# Side-chain substitutions in a minibinder against a DUF3303 domain

The binder covered a largely nonpolar surface formed by a helix and the neighboring edge of a β-sheet, bordered by glutamates. This surface belonged to the target, a DUF3303 domain-containing protein from a Chloroflexota bacterium.

Target sequence, possibly one domain of the protein: MLFHITHRHNWETCPLNSDDPAGQVGDMKAVVEGNDQVTVLGSWMDAPAHKGYMIIEADNAAAIMTLCMPLVALGEMEVVPVSEFGEISDAALAAISGQ

Starting binder sequence: SLEELEKAIEELVEELKKKPYSLKEIFIKFVDIAIEHNITAIFKGKTVVLLDYENGIAYRFKFKGNSKKAKFLELVVEPLEEWLKRNQ

Predicted starting complex, target first:
């Protein structure tokens, strides 16, 4: 299953303003690397807005939680189930043909 | 369907009323609903919001406590358009 993840922090929770900036940046790098349960397909930052974006592949909520916990602690997180456009369009064409 | 989501929300509220939960448990419960019903989940401090764009409804869940023991306080249901006006 694919998910679009948005995360945001403010100037008070920014990793660079913390007591351990190198440690917090390291934690965030570990998130975007993914693990055996969650594949990170891409990650991007809107640094002026203190906002990050990820596309991930995971099978369950627990796997997402384990990966993303450091991001939730820094501010807010949005989790959106998504589908590839090709999957949506192929299903639509199949439905039309099956009429 | 809206009926299935409304039932899931009612069941979630009854479960949340039973005891405090950890942030991890809360995250899993809400993301499971987001997956099942194809809706958006937003986690911000002691508030979790479910956005149903298809039906135009926002479900805002408020908690009290800390990351180890968060107690459910209330659910506010409002039109998605009203939620968007305050949060955009």
């Amino acid at each position: 299953m694919l998910f679009h993840i948005t995360h945001r922090h403010n100037w008070e929770t920014c990793p660079l303003n913390s007591d351990d900036p190198a440690g917090q940046v390291g934690d965030m790098k570990a998130v975007v690397e993914g693990n055996d349960q969650v594949t990170v397909l891409g990650s991007w930052m809107d640094a002026p807005a203190h906002k990050g974006y990820m596309i991930i592949e995971a099978d369950n909520a627990a796997a997402i939680m384990t990966l993303c916990m450091p991001l939730v602690a820094l501010g807010e997180m949005e989790v959106v189930p998504v589908s590839e456009f090709g999957e949506i369009s192929d299903a639509a064409l199949a439905a039309i043909s099956g009429q | 369907s809206l009926e299935e989501l409304e039932k899931a929300i009612e069941e979630l509220v009854e479960e949340l009323k039973k005891k405090p939960y950890s942030l991890k448990e809360i995250f899993i419960k809400f993301v499971d609903i987001a997956i099942e019903h194809n809706i958006t989940a937003i986690f911000k401090g002691k508030t979790v919001v479910l956005l149903d764009y298809e039906n135009g409804i926002a479900y805002r869940f408020k908690f009290k406590g800390n990351s180890k023991k968060a107690k459910f306080l209330e659910l506010v249901v409002e039109p998605l358009e009203e939620w968007l006006k305050r949060n955009q």

The binder's second helix lay against the target helix around Ala61 and Met65. Its first strand paired with the target's edge strand through backbone hydrogen bonds, from binder Ala41 to target Val79 and from binder Phe43 to target Met77.

All structures and effects on binding are a prediction model's plausible estimates, not measurements. Each design was made from, and compared with, the baseline, meaning the best design up to that point. Substitutions were always in the binder.

## 1. Positions 27 and 39

Isoleucine in place of Phe27, with glycine in place of Ile39, left the score essentially unchanged, and neither was kept. On the second helix, the smaller Ile27 still met target Met65 and Val72 but no longer reached Ile64, Met77 or Val79. Loop residue 39 remained peripheral. New packing by binder Ile28 and Phe43 may have compensated.

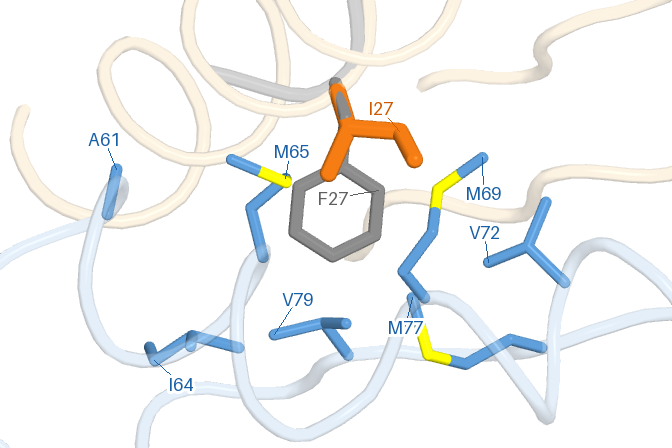
Isoleucine (orange) in place of Phe27 (gray), with target Ala61, Ile64, Met65, Met69, Val72, Met77 and Val79 in blue. These views use one predicted model apiece and draw its polar contacts as dashes; the text counts only contacts that most of the models share.

## 2. Position 41

Glutamine in place of Ala41 caused a large predicted loss and was discarded. The binder could no longer be placed reliably on the target, so the new contacts were unknown. Alanine's backbone had bonded to target Val79, and a longer side chain may have crowded the paired strands.

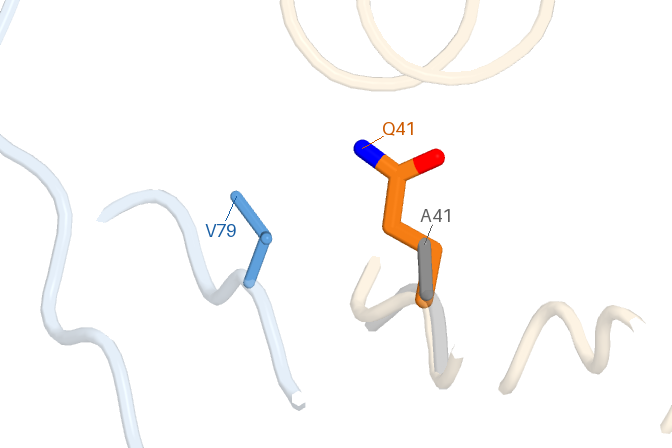
Glutamine in place of Ala41, beside target Val79.

## 3. Positions 43 and 44

With histidine in place of Phe43 and arginine in place of Lys44, the design scored far below the baseline and was dropped. The original strand residues had supplied a backbone bond to target Met77 and a salt bridge to target Glu76, but now no dependable binding arrangement emerged. Polar histidine might have suited the nonpolar surroundings poorly, although the two effects could not be separated.

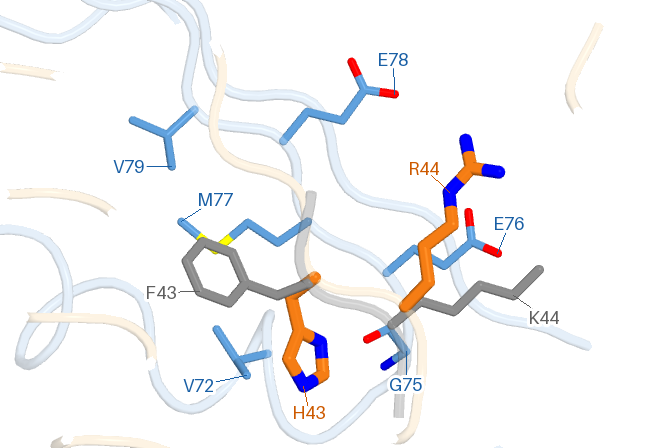
Histidine and arginine in place of Phe43 and Lys44, near target Val72, Glu76 and Met77.

## 4. Position 24

Tryptophan in place of Lys24 was predicted to stabilize the complex, and this design became the baseline. On the second helix, lysine had rested against target Met65, whereas tryptophan lay on target Met69. A nonpolar side chain probably suited this methionine-rich patch better than a charged one. Nearby packing also shifted: binder Ile28 and Val31 gained target Met65, Val31 lost target Val79, and binder Phe27 traded target Ile64 and Met77 for Met69.

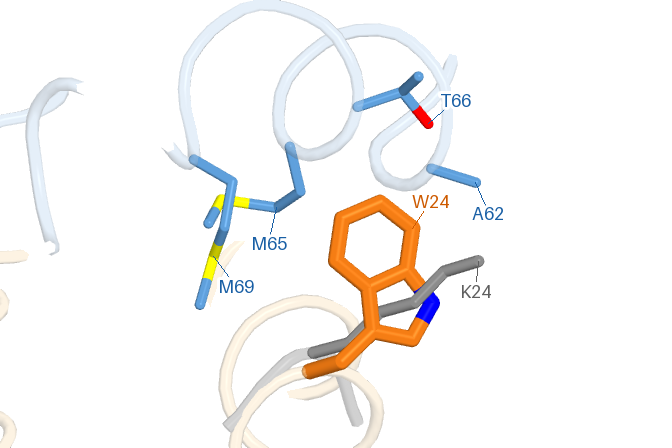
Tryptophan in place of Lys24, with target Ala62, Met65, Thr66 and Met69.

## 5. Positions 31 and 39

Leucine in place of both Val31 and Ile39 brought a large predicted gain, and both substitutions were carried forward. Valine had touched target Ala61 and Met65. The longer Leu31 also reached target Ile64 and Val79, spanning helix and strand, while Leu39 only grazed the target. Binder Phe43 exchanged target Val79 for Met65. Better filling at position 31 seemed the likelier cause, though it was not tested alone.

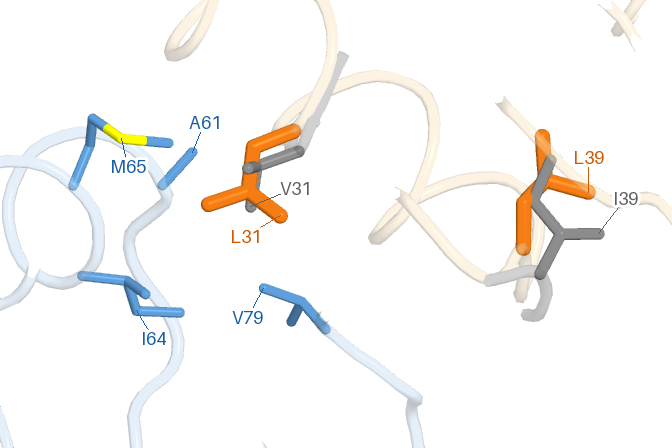
Leucine in place of Val31 and Ile39, with target Ala61, Ile64, Met65 and Val79.

## 6. Positions 24 and 27

With leucine in place of Trp24 and tyrosine in place of Phe27, the modelled interface improved, and both entered the baseline. Leu24 touched target Met65 as well as Met69, and Tyr27 added target Met69 to that position's contacts with Met65 and Val72. Binder Phe43 also regained target Val79. Together, the pair appeared to enclose the target methionines more fully.

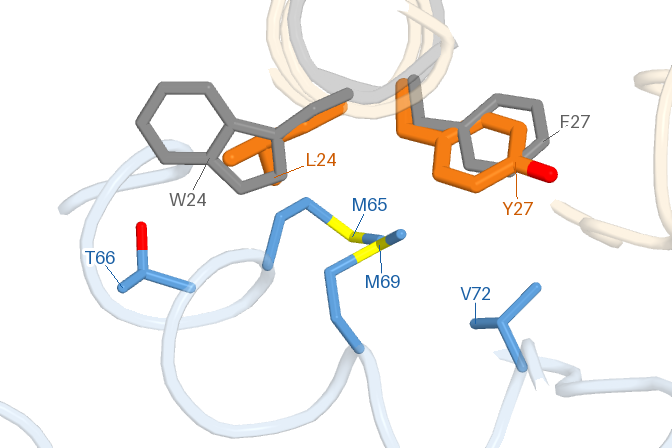
Leucine and tyrosine in place of Trp24 and Phe27, with target Met65, Thr66, Met69 and Val72.

## 7. Positions 40 and 43

Histidine in place of Thr40, combined with leucine in place of Phe43, was inferior by the score and was not retained. On the first strand, His40 kept target Val80 but lost Glu78. Leu43 preserved the backbone bond but no longer packed against target Met77 or Val79, suggesting that it lacked the ring's reach. Either substitution could have contributed.

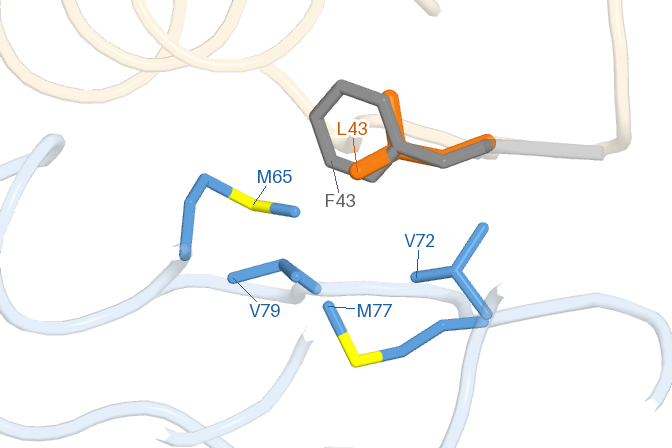
Leucine in place of Phe43, with target Met65, Val72, Met77 and Val79.

## 8. Positions 41 and 73

Glutamine in place of Ala41 and lysine in place of Leu73 were together predicted to destabilize the complex, so the baseline stood. This time Gln41 held its backbone bond to target Val79, but binder Leu31 lost contact with that valine, again consistent with crowding. Position 73, on the binder's fourth strand, had no persistent target contact before or after, although an effect on the fold remained possible.

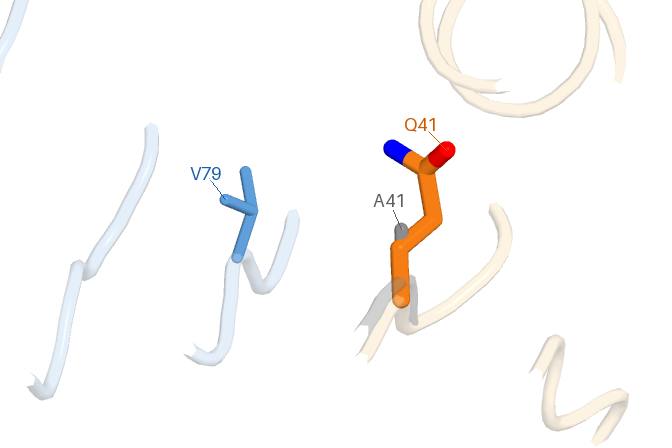
Glutamine in place of Ala41, shown with target Val79.

## 9. Positions 31 and 43

Phenylalanine in place of Leu31, with leucine in place of Phe43, scored below the baseline and was set aside. Phe31 kept all of leucine's partners and added target Phe3, while Leu43 again gave up packing against target Met77 and Val79. A ring added on the helix apparently did not make up for one removed from the strand.

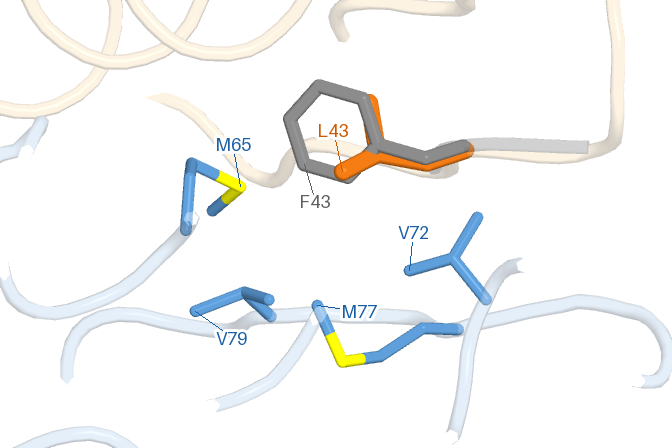
Leucine in place of Phe43, among target Met65, Val72, Met77 and Val79.

## 10. Positions 27 and 81

Phenylalanine in place of Tyr27 and lysine in place of Glu81 produced no clear predicted gain or loss, and neither was adopted. Like tyrosine, Phe27 met target Met65, Met69 and Val72, suggesting that the hydroxyl mattered little. Binder position 81, on the third helix, formed no lasting contact with either charge.

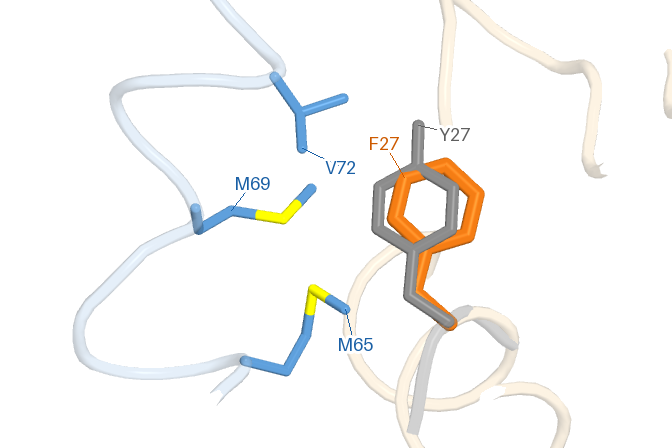
Phenylalanine in place of Tyr27, with target Met65, Met69 and Val72.

## 11. Position 41

With tyrosine in place of Ala41, the modelled interface deteriorated sharply, and alanine stayed. Tyrosine kept the backbone bond and even packed against target Val79. However, binder Phe43 lost that valine, Tyr27 lost target Met69, and binder Lys44 lost its salt bridge to target Glu76. As with glutamine, bulk here seemed to disturb the surrounding interface.

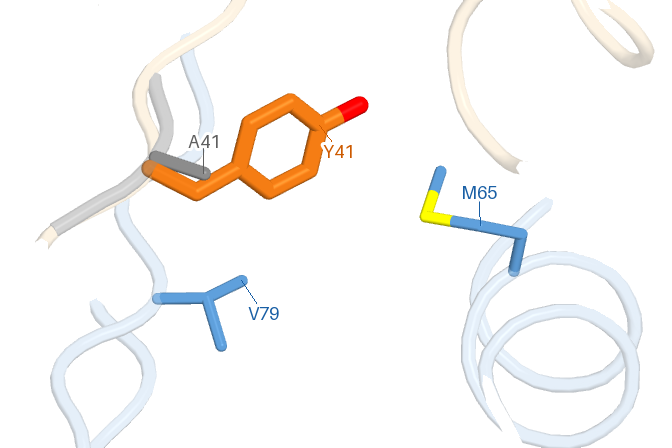
Tyrosine in place of Ala41, with target Met65 and Val79.

## 12. Positions 38 and 42

Tryptophan in place of Asn38, with arginine in place of Ile42, scored about level with the baseline and was not taken further. The loop asparagine had only brushed target Pro81, whereas tryptophan lay against target Met1, Pro81 and Val82. Arg42 formed salt bridges to target Glu76 and Glu78, but binder Lys44 lost its own, and Leu24 lost target Met69. These changes may have cancelled out.

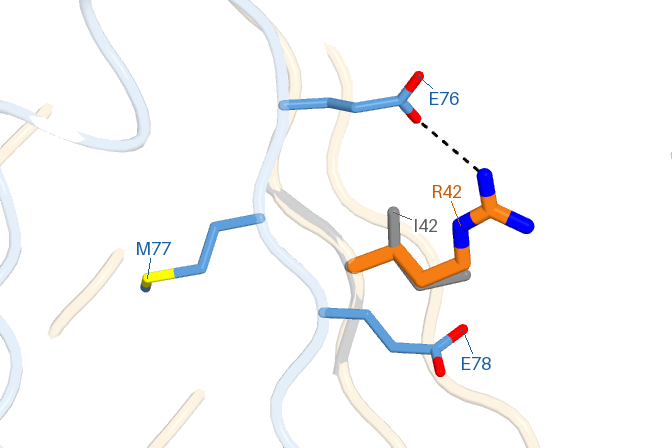
Arginine in place of Ile42, with target Glu76, Met77 and Glu78.

## 13. Position 38

Methionine in place of Asn38 made no appreciable difference to the score and was not kept. The new side chain reached from the loop to target Met1 and Pro81. Contacts at this rim were perhaps too exposed to add much.

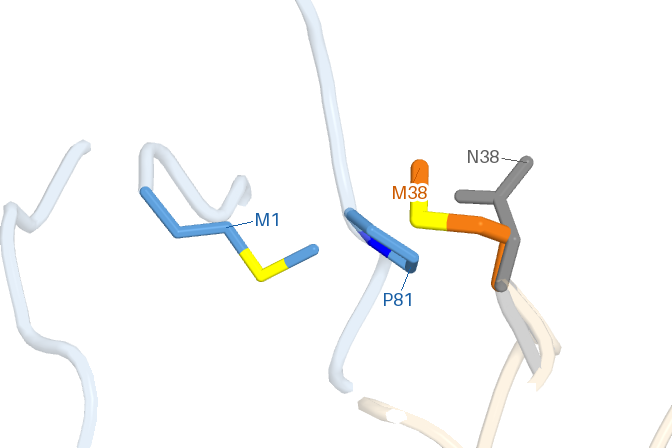
Methionine in place of Asn38, with target Met1 and Pro81.

## 14. Positions 27 and 31

Phenylalanine in place of Tyr27 and valine in place of Leu31 gave a predicted loss, leaving the baseline intact. Phe27 retained tyrosine's partners, but Val31 fell short of target Ile64 and Val79. Binder Phe43 also lost target Met65, and the salt bridge from binder Lys44 disappeared. Since design 10 had tolerated Phe27, the shorter valine was the more probable cause.

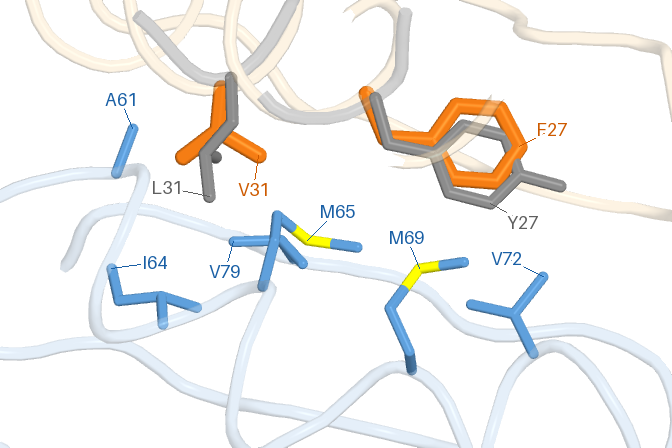
Valine and phenylalanine in place of Leu31 and Tyr27, with target Ala61, Ile64, Met65, Met69, Val72 and Val79.

## 15. Positions 27 and 45

Lysine in place of Tyr27, with leucine in place of Gly45, was comparable by the score, and the baseline remained. Lys27 still touched target Met65, Met69 and Val72, presumably through its hydrocarbon stem. In the loop, Leu45 skimmed target Val72 and Gly75 as lightly as glycine had.

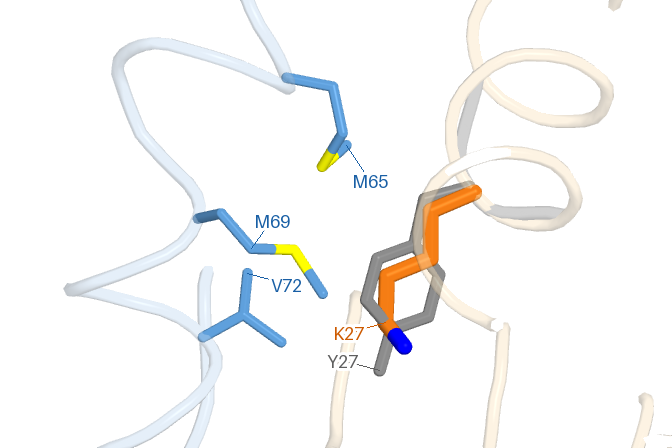
Lysine in place of Tyr27, with target Met65, Met69 and Val72.

## 16. Positions 31 and 32

Methionine in place of both Leu31 and Asp32 left predicted stability about the same, and neither was carried forward. Met31 exchanged target Ile64 for Phe3 while keeping Ala61, Met65 and Val79, so it plausibly filled the space much as leucine did. Its helix neighbor Met32, like aspartate, rested on target Ala61.

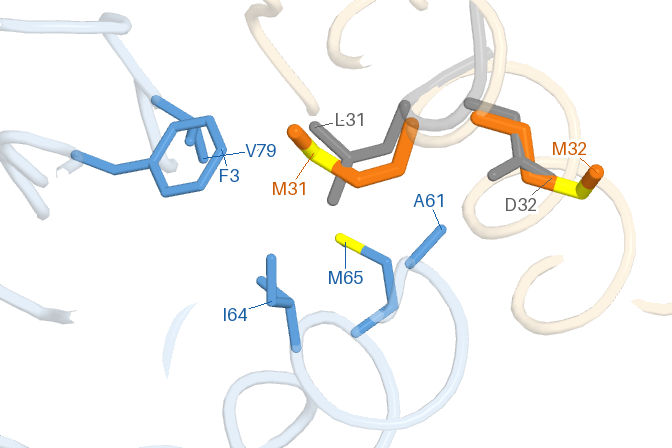
Methionine in place of Leu31 and Asp32, with target Phe3, Ala61, Ile64, Met65 and Val79.

## Final design and target preferences

Design 6 was the best overall and scored far above the start, with a confidently predicted interface. It carried leucine in place of Lys24, Val31 and Ile39, and tyrosine in place of Phe27.

Final binder sequence: SLEELEKAIEELVEELKKKPYSLLEIYIKFLDIAIEHNLTAIFKGKTVVLLDYENGIAYRFKFKGNSKKAKFLELVVEPLEEWLKRNQ

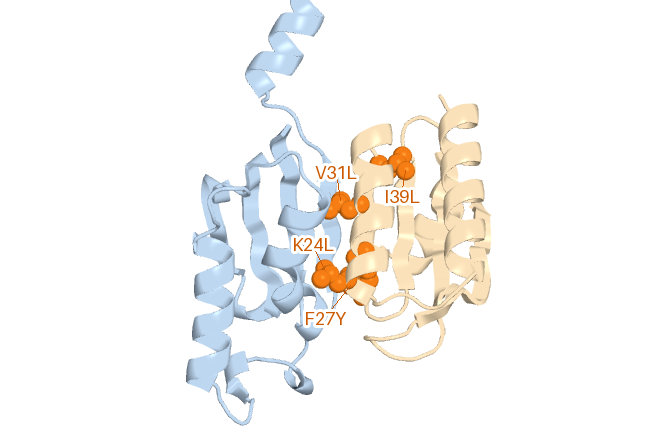
The final complex, with the target in pale blue, the binder in pale orange and side chains that differ from the start as orange spheres.

On the binder's helix, the predictions favored nonpolar packing around target Met65. Position 31 did best with a side chain long enough to span the target's helix and strand, such as leucine or methionine. Position 24 favored a hydrophobic residue near target Met69, while position 27 tolerated aromatic rings, isoleucine and lysine. Binder Ile28 and Ile35 completed this face but were never varied.

On the binder's strand, the predictions favored backbone pairing with target Val79 and Met77, a small alanine at position 41 and phenylalanine at 43. Binder Thr40, Ile42 and Lys44 covered the target's glutamates, and extra salt bridges or loop contacts brought no clear benefit. The predictions argued most directly against bulk at position 41 and, from paired substitutions only, against valine at 31 and leucine or histidine at 43.